Reshaping an antibody against a DUF721 protein

The target is a DUF721 domain-containing protein from a Saprospirales bacterium, and the sequence may represent a single domain.

Target sequence: MFHKKYNDRKISEVLDEFIQKNKRIQIHHELKLIQDAWKSEMGDMINGYTSKFFIKHGKLEITLTSAPLRAELSMSKPKVIKLLNEKIGYHIIKEIVLR

Starting antibody Fv: VH: DVKLVESGGGLVKLGGSLKLSCAASGFTFSDYGMSWVRQTPEKRLELVATILGRAGLIYHPDTMKGRFTISRDNAKNTLYLQMSSLKSEDTALYYCARGITSMSWTLEYWGQGTTLTVSS VL: DVVMTQTPLSLPVSLGDPASISCRSSQSLLLSNGIQLLHWYLQKPGQSPKLLIYKVSNRASGVPDKFSGSGSGTDFTLKISRVEAEDQGVYFCSQSAKLPVTFGGGTKLEIK

The predicted pose of the binder on its target:
Amino acid sequence: MFHKKYNDRKISEVLDEFIQKNKRIQIHHELKLIQDAWKSEMGDMINGYTSKFFIKHGKLEITLTSAPLRAELSMSKPKVIKLLNEKIGYHIIKEIVLR
Amino acid sequence: DVKLVESGGGLVKLGGSLKLSCAASGFTFSDYGMSWVRQTPEKRLELVATILGRAGLIYHPDTMKGRFTISRDNAKNTLYLQMSSLKSEDTALYYCARGITSMSWTLEYWGQGTTLTVSS
Amino acid sequence: DVVMTQTPLSLPVSLGDPASISCRSSQSLLLSNGIQLLHWYLQKPGQSPKLLIYKVSNRASGVPDKFSGSGSGTDFTLKISRVEAEDQGVYFCSQSAKLPVTFGGGTKLEIK
């Protein structure tokens, strides 16, 4: 005989799990939109040096494997933010960090 | 028909300044990256400056940085190159060139060029 | 800076013969996305340069299929299957994989 010991979970615990799952789905969707916009707008050379994207709370982190390119893009962050958000159609990106 | 017409070249003394212009027609100017490329008297080609796409990303090679400034006026379909502190090695034929895309240094169309001569 | 070295510097060719021009880069032009930003330009006498081949092997609009590009990493080749008088001029390779963009010194092709 089994009887798995169930702690009857509070409704609040089930809701928290559902909210966290939806947050992960939303982040995944936002990253897809950002990656597609970057791929289409930044061209072969810049995309050839781009390796990783990460976003949290509107802060987009992009890993670039070229120091000169990182320097040039750092001088144009507001323009890049505007370009990407306009391509996406939503104001997802609030700031960019180039790594 | 894509057309690029450079102007503003001439004879300038050492240390002088000059502004080149490039009038563009036959395409949506703001959708393309634009570059200045010069050809020296020895016929070598050198990138001078680039301004990319709608983001307006600007690149100058280190040897040009601080002396040359690229800009564009999308409303006038015009590319500019402001040059200062001119040296004898700046004597060249200056081409305006359009990238194959908004974000490319693959230069599909070139103008006929405008000549800068720097004299002592 | 990436140094682009072309050979030969001068290439006399008989009318109708094939021609081959070599371009070597001081660093690999291969990007992480598998693209190689190596291009070829032709400057005919008295004219501005014109794009011939881009990204190693892609012919620009209006370029005949007698022109072909190949190569990988640091070694690239432009081939012309049958040289005609209108093919005379200076051929330049160029890389845009690493800033600053740099050009080879040119190969002058002439009918002998």
């Amino acid at each position: 005989m089994f009887h798995k010991k169930y702690n009857d979970r509070k409704i609040s615990e089930v809701l928290d799990e559902f909210i966290q799952k939806n947050k992960r789905i939303q982040i995944h969707h936002e990253l897809k939109l950002i990656q597609d916009a970057w791929k289409s707008e930044m061209g072969d050379m810049i995309n050839g040096y781009t390796s990783k994207f990460f976003i949290k709370h509107g802060k987009l982190e992009i890993t670039l494997t070229s120091a000169p390119l990182r320097a040039e893009l750092s001088m144009s962050k507001p323009k890049v933010i505007k370009l990407l958000n306009e391509k996406i159609g939503y104001h997802i990106i609030k700031e960019i960090v180039l790594r | 028909d894509v057309k690029l017409v450079e102007s503003g070249g001439g004879l300038v003394k050492l240390g002088g300044s000059l502004k080149l212009s490039c009038a563009a027609s036959g395409f949506t100017f703001s959708d393309y990256g634009m570059s200045w490329v010069r050809q020296t008297p020895e016929k070598r080609l050198e990138l001078v400056a680039t301004i990319l796409g709608r983001a307006g990303l600007i690149y100058h090679p280190d040897t040009m940085k601080g002396r040359f400034t690229i800009s564009r006026d999308n409303a006038k379909n015009t590319l500019y190159l402001q040059m200062s502190s001119l040296k004898s090695e700046d004597t060249a034929l200056y081409y305006c060139a359009r990238g194959i895309t908004s974000m490319s240094w693959t230069l599909e169309y070139w103008g006929q060029g405008t000549t800068l001569t720097v004299s002592s | 800076d990436v140094v682009m070295t072309q050979t030969p510097l001068s290439l006399p060719v008989s009318l109708g013969d094939p021609a081959s021009i070599s371009c070597r880069s001081s660093q690999s032009l291969l990007l992480s996305n598998g693209i190689q930003l190596l291009h070829w330009y032709l400057q005919k006498p008295g004219q501005s340069p014109k794009l011939l081949i881009y990204k190693v092997s892609n012919r620009a609009s209006g370029v005949p299929d007698k022109f072909s590009g190949s190569g990988s990493g640091t070694d690239f080749t432009l081939k012309i299957s049958r040289v005609e008088a209108e093919d005379q001029g200076v051929y330049f390779c160029s890389q845009s994989a690493k800033l600053p963009v740099t050009f080879g010194g040119g190969t002058k092709l002439e009918i002998k």

H: and L: mark the antibody's heavy and light chains, each numbered sequentially, and unprefixed residues belong to the target. All structures and binding effects here are computed rather than measured, so however plausible, they remain predictions.

The starting design sits on a largely helical surface. From CDR-H2, H:Leu57 rests on Leu73 and H:Tyr59 on Glu72, which also forms a salt bridge with the framework residue H:Lys65. From CDR-H3, H:Met103 meets Met42, while H:Trp105 joins L:Leu37 and L:Leu99 around Met45.

In CDR-L1, L:Leu31 covers Gly48 and Tyr49, L:Ser32 hydrogen-bonds to the Gly48 backbone, L:Asn33 lies against Gly48, and L:Ile35 touches Asp44. L:Lys55 pairs with Asp44, and the backbone of L:Ala97 hydrogen-bonds to Tyr49.

Step 1. H:p.Ala55Leu is predicted to stabilize the complex. Alanine at this CDR-H2 position only grazes Lys79 and Leu83, whereas leucine settles against Lys79 and Val80. The longer side chain probably buries more nonpolar surface, which includes the hydrocarbon stem of the lysine. This variant becomes the running best.

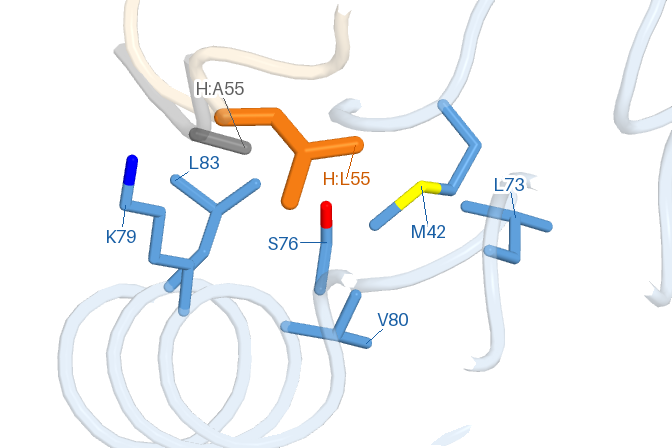
H:p.Ala55Leu near Lys79, Val80 and Leu83, with the old side chain gray, the new one orange and target residues blue. The close-ups each come from a single predicted structure, whose polar contacts are dashed; some don't hold up in repeat predictions, and the text doesn't count them.

Step 2. With H:p.Leu55Asn and H:p.Leu57Thr, predicted affinity is far lower. The leucines lie against Lys79 and Val80, and against Glu72 and Leu73, respectively. The variant has no reliable pose, so its contacts are unknown. More polar side chains plausibly suit this greasy stretch poorly, and both leucines stay.

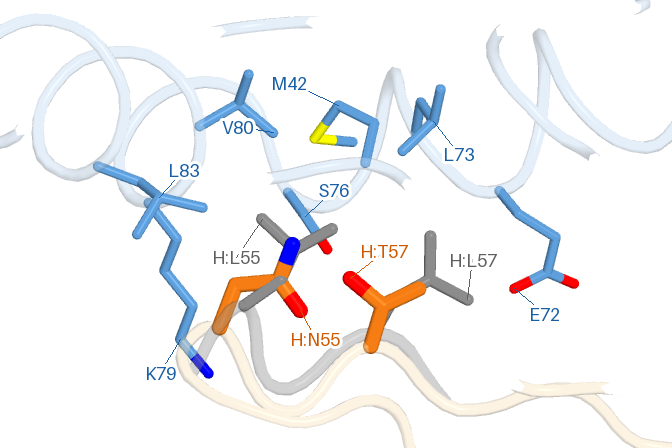
H:p.Leu55Asn and H:p.Leu57Thr beside Glu72, Leu73, Lys79 and Val80.

Step 3. L:p.Ser32Leu plus L:p.Lys98Gln scores above the running best. L:Leu32 gives up serine's extra hydrogen bond to Gly48, but keeps the backbone-to-backbone bond and adds packing against Tyr49 and Ser51. In CDR-L3, L:Gln98 brushes Tyr49 as lightly as the lysine does. The contacts point toward the leucine, although neither substitution is tested alone. Both carry forward.

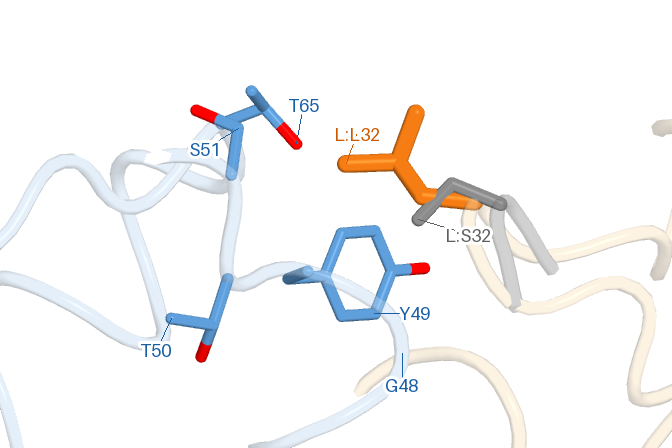
L:p.Ser32Leu alongside Gly48, Tyr49 and Ser51.

Step 4. Combining H:p.Leu55Glu with L:p.Asn33Gln is predicted to destabilize the complex severely, and the pair is dropped. No dependable pose emerges. By now L:Asn33 only skims Asp44, Asn47 and Gly48, so the heavy-chain substitution is the likelier suspect. Even with Lys79 nearby, a carboxylate may be costly to bury beside Val80.

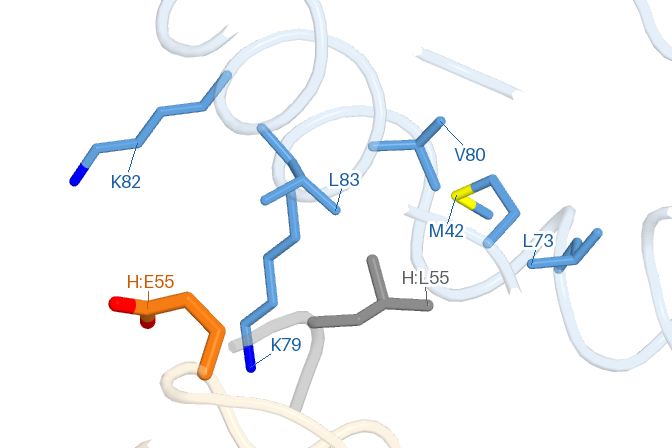
H:p.Leu55Glu near Lys79 and Val80, with the variant laid onto the earlier design's pose.

Step 5. The set H:p.Leu55Val, H:p.Ile58Leu, L:p.Leu31Ile and L:p.Ile35Phe ranks much lower. H:Val55 touches Lys79 and Leu83 but misses Val80, and L:Ile31 keeps Gly48 but loses Tyr49. H:Leu58 remains marginal at Glu72, and L:Phe35 still meets Asp44. New contacts from L:Leu32 to Gly48 and from L:Asn33 to the Asp44 backbone do not compensate. Valine and isoleucine branch closer to the backbone than leucine, which may spoil the fit. None is kept.

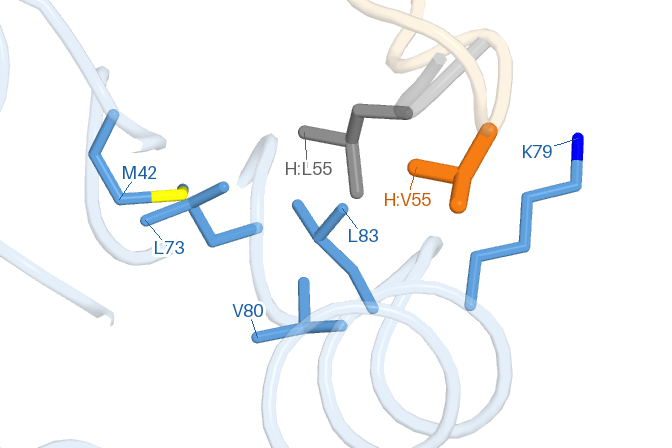
H:p.Leu55Val among Lys79, Val80 and Leu83.

Step 6. Under H:p.Leu55Ile, H:p.Ile58Thr, H:p.Tyr59Arg and L:p.Leu31Tyr, the modelled interface deteriorates sharply. The variant cannot be placed with confidence and is discarded. H:Ile58 hardly reaches Glu72, and H:Tyr59 no longer has a steady partner in the running best. Suspicion therefore falls on replacing the leucines that cover Lys79, Val80, Gly48 and Tyr49.

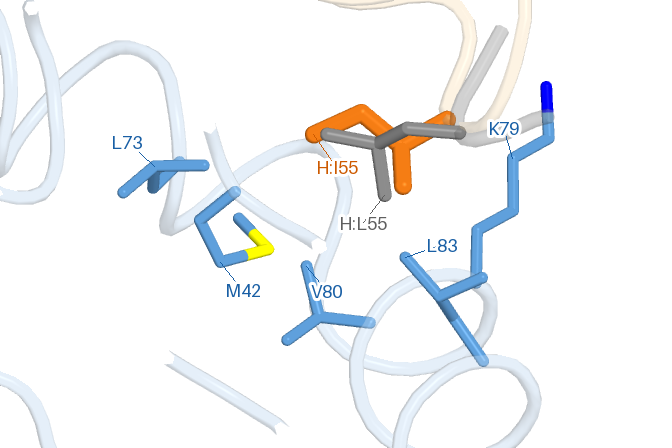
H:p.Leu55Ile next to Lys79 and Val80.

Step 7. On its own, H:p.Met103Leu scores far below the running best. Methionine lies against Met42, while leucine finds no consistent contact. Both are hydrophobic, so the difference seems to be shape: a long, flexible, unbranched chain may reach where a forked one cannot. The methionine stays.

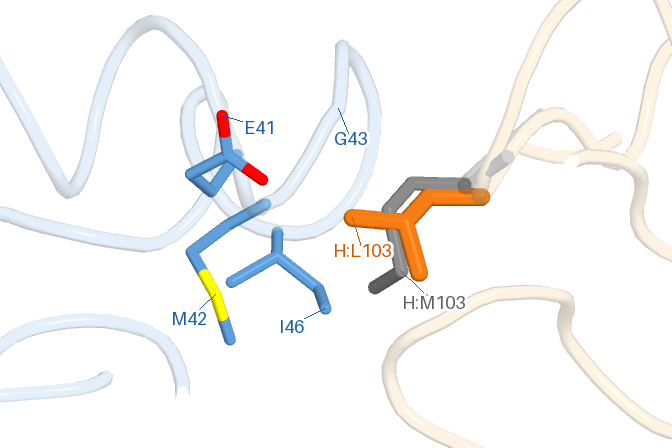
H:p.Met103Leu in relation to Met42 and Ile46.

Step 8. Together, H:p.Tyr59Phe, L:p.Leu32Phe, L:p.Leu37Arg and L:p.Ser96Thr give much lower predicted affinity. With the pose uncertain, only the original contacts offer clues. L:Leu37 sits against Asp44 and Met45, where a large charged arginine could be awkward, and a phenyl ring might not match the fit of L:Leu32 at Tyr49 and Ser51. L:Ser96 scarcely touches Met45, and H:Tyr59 has no regular contact. All are rejected.

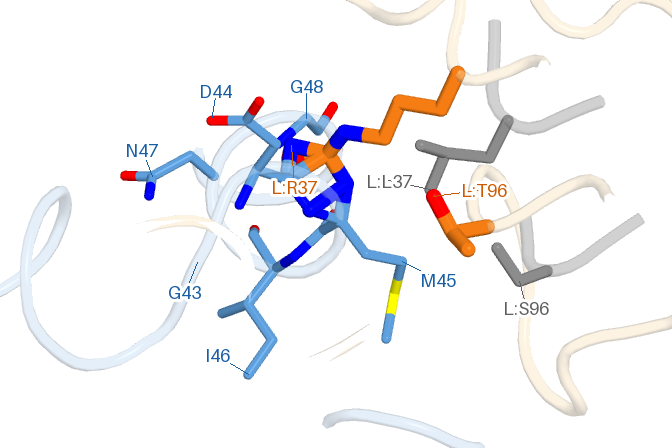
L:p.Leu37Arg and L:p.Ser96Thr near Asp44 and Met45.

Step 9. H:p.Arg54Lys leaves predicted affinity about level. At this CDR-H2 position, both residues form a salt bridge with Glu41 and lean on Leu83, and in the variant H:Leu55 also reaches Met42. Either positive group on a long hydrocarbon stem appears to serve. The running best is unchanged.

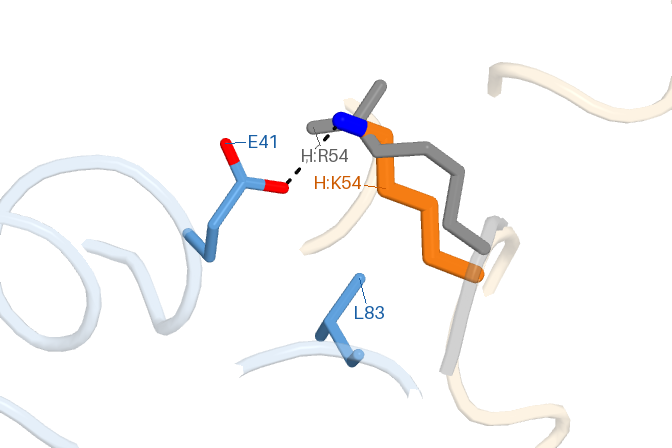
H:p.Arg54Lys with Glu41 and Leu83.

Step 10. H:p.Tyr59Asp ranks about level with the running best and is not adopted. Neither side chain holds a steady contact, though L:Leu32 picks up packing against Gly48. Tolerance of so drastic a swap suggests that this position now contributes little.

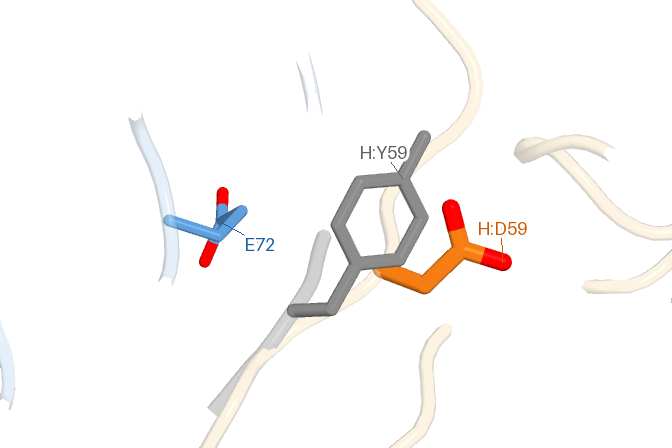
H:p.Tyr59Asp and the target's Glu72.

Step 11. The modelled interface deteriorates greatly with L:p.Asn33Ser and L:p.Leu37Val, which are both set aside. No trustworthy pose is found. Shortening L:Leu37 could weaken its packing on Asp44 and Met45, but a role for L:Asn33 cannot be excluded despite its faint contacts.

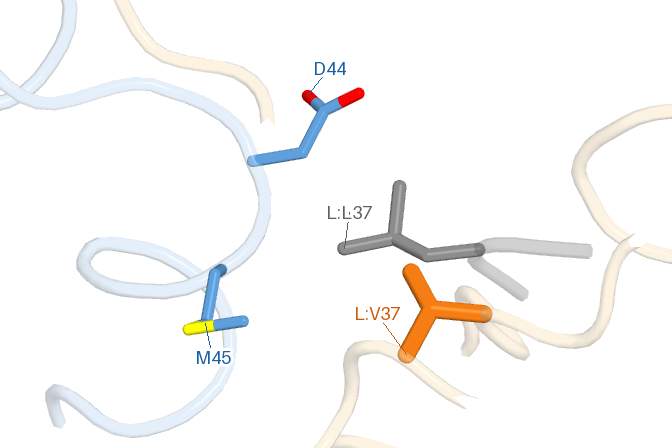
L:p.Leu37Val beside Asp44 and Met45.

Step 12. H:p.Arg54Pro is predicted to destabilize the complex. Proline loses the Glu41 salt bridge and only grazes Leu83. H:Leu55 gains packing on Met42 and a backbone hydrogen bond to Lys79, and L:Leu32 gains Gly48, yet these fall short. Since lysine is tolerated, the missing charge and reach are a likely cause, perhaps along with proline's rigidity. Arginine remains.

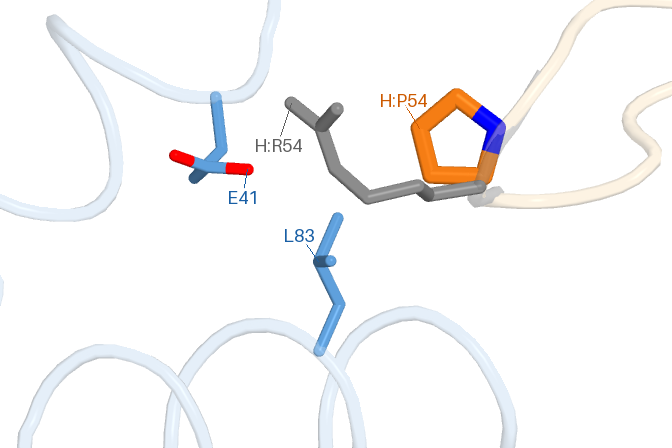
H:p.Arg54Pro near Glu41 and Leu83.

Step 13. With H:p.Leu52Thr, H:p.Arg54Lys, H:p.Trp105Tyr and L:p.Gln36Asn, the modelled interface improves. H:Lys54 preserves the Glu41 and Leu83 contacts, and H:Tyr105 takes over from tryptophan against Met45. Neither H:Thr52 nor L:Asn36 steadily touches the target, just like the residues they replace. Elsewhere, H:Leu55 adds Met42, and L:Lys55 now also packs against Asp44. The lysine substitution alone is neutral in step 9, so the gain presumably involves the others, but the contacts single none out. All four enter the running best.

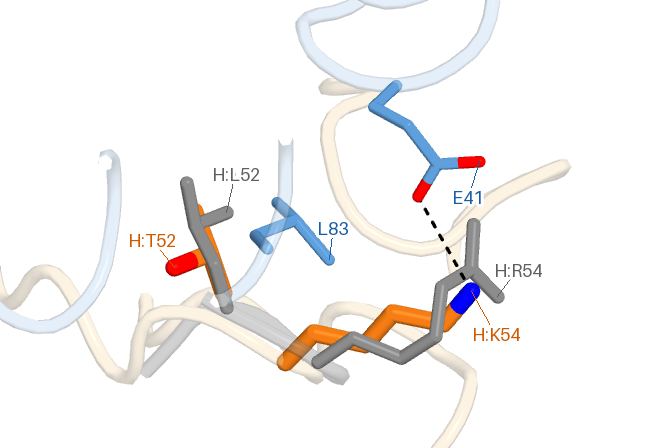
H:p.Arg54Lys and H:p.Leu52Thr, shown with Glu41 and Leu83.

Step 14. The pair L:p.Leu31Ile and L:p.Leu32Ile ranks far lower. Both isoleucines touch only Gly48. Tyr49 loses both of these partners, and the backbone hydrogen bond of L:Leu32 disappears along with its packing on Ser51 and Thr65. Leucine and isoleucine are isomers, so this loop appears sensitive to where the side chain branches, as step 5 hints. The leucines are retained.

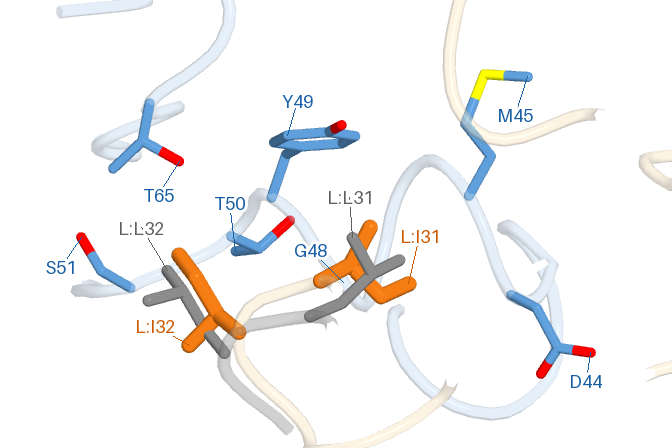
L:p.Leu31Ile and L:p.Leu32Ile by Gly48, Tyr49, Ser51 and Thr65.

Step 15. Predicted affinity is lower for L:p.Leu37Gly with L:p.Lys55Glu. Glycine has no side chain to lay against Asp44 and Met45, and in CDR-L2 the glutamate replaces a salt bridge with a like charge close to Asp44. L:Asn33 gains a hydrogen bond to the Asp44 backbone and packing on Gly48. Either loss could explain the net decline, and neither substitution is kept.

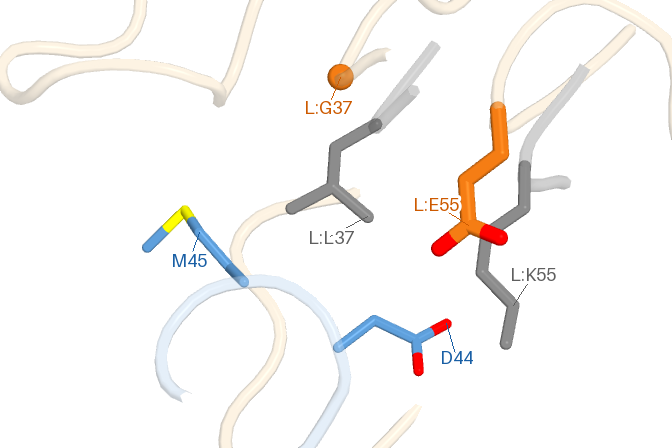
L:p.Lys55Glu and L:p.Leu37Gly near Asp44 and Met45.

Step 16. H:p.Tyr105Met with L:p.Leu32Tyr scores far below the running best. H:Met105 loses the Met45 contact that both tryptophan and tyrosine make, suggesting that a broad aromatic face suits this spot. L:Tyr32 keeps the Gly48 backbone bond and the Ser51 contact but lets go of Tyr49 and Thr65. Added packing between L:Asn33 and Gly48 does not rescue the pair, which is dropped.

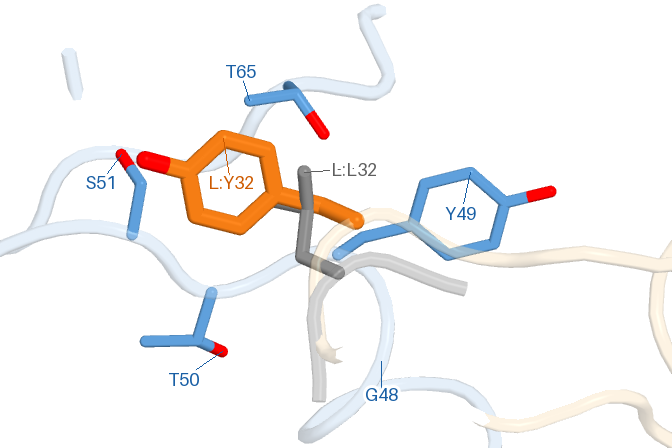
L:p.Leu32Tyr with Gly48, Tyr49, Ser51 and Thr65.

Step 17. H:p.Lys54His, H:p.Leu55Asp, H:p.Met103His and L:p.Leu37Gln are together predicted to destabilize the complex heavily. The variant yields no convincing pose. Mostly neutral histidine is a weak stand-in for the lysine at Glu41, and the other substitutions put polar groups where nonpolar side chains meet Met42, Met45, Val80 and Leu83. Their separate effects are unknown, and none carries forward.

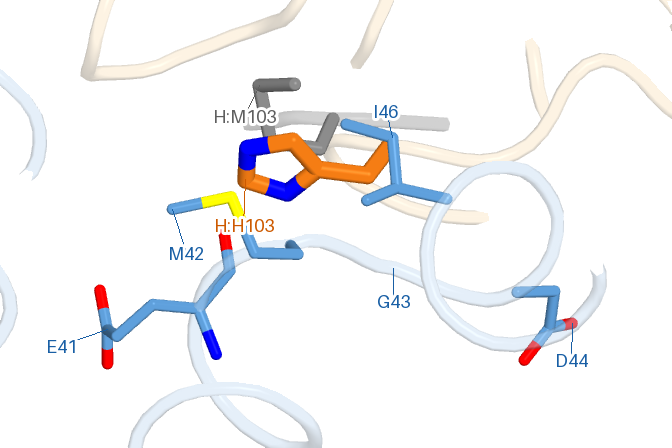
H:p.Met103His near Glu41, Met42 and Ile46.

The overall best is the design from step 13, which ranks far higher than the start, with a moderately confident predicted interface. It carries H:p.Leu52Thr, H:p.Arg54Lys, H:p.Ala55Leu, H:p.Trp105Tyr, L:p.Ser32Leu, L:p.Gln36Asn and L:p.Lys98Gln.

Final sequence: VH: DVKLVESGGGLVKLGGSLKLSCAASGFTFSDYGMSWVRQTPEKRLELVATITGKLGLIYHPDTMKGRFTISRDNAKNTLYLQMSSLKSEDTALYYCARGITSMSYTLEYWGQGTTLTVSS VL: DVVMTQTPLSLPVSLGDPASISCRSSQSLLLLNGINLLHWYLQKPGQSPKLLIYKVSNRASGVPDKFSGSGSGTDFTLKISRVEAEDQGVYFCSQSAQLPVTFGGGTKLEIK

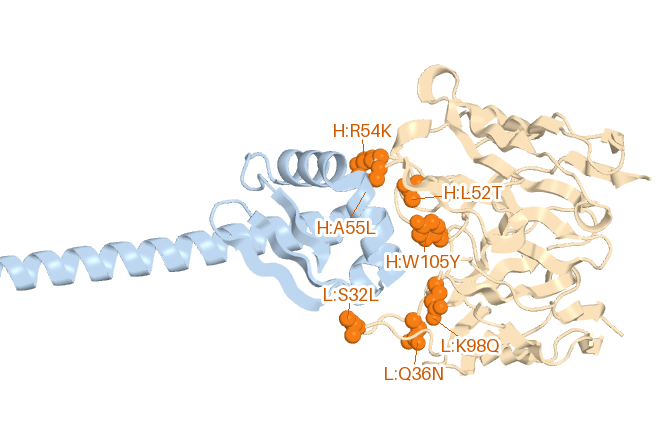
The final complex, with the target pale blue, the antibody pale orange and side chains that differ from the start as orange spheres.

What does this target want from a binder? The predictions favor closely fitted nonpolar side chains with positive charges alongside. In the heavy chain, that means H:Leu55 against Met42, Lys79, Val80 and Leu83, H:Met103 against Met42, and an aromatic ring at H:105 against Met45. Arginine or lysine at H:54 pairs with Glu41, and H:Leu57 rests on Glu72.

In the light chain, they favor L:Leu31 and L:Leu32 over Gly48 and Tyr49, L:Leu37 against Asp44 and Met45, and L:Lys55 opposite Asp44. The backbone hydrogen bonds from L:Leu32 to Gly48 and from L:Ala97 to Tyr49 persist in the best model, as does L:Leu99 on Met45.

The predictions disfavor polar replacements for the packing residues, proline at H:54 and a negative charge facing Asp44. They also caution against treating hydrophobic residues as interchangeable, since leucine at H:103 and isoleucine at L:31 and L:32 all shed contacts. The evidence is firmest for H:54, H:55 and H:103, where single substitutions shift the outcome, while the other preferences are inferred from grouped substitutions and modelled contacts.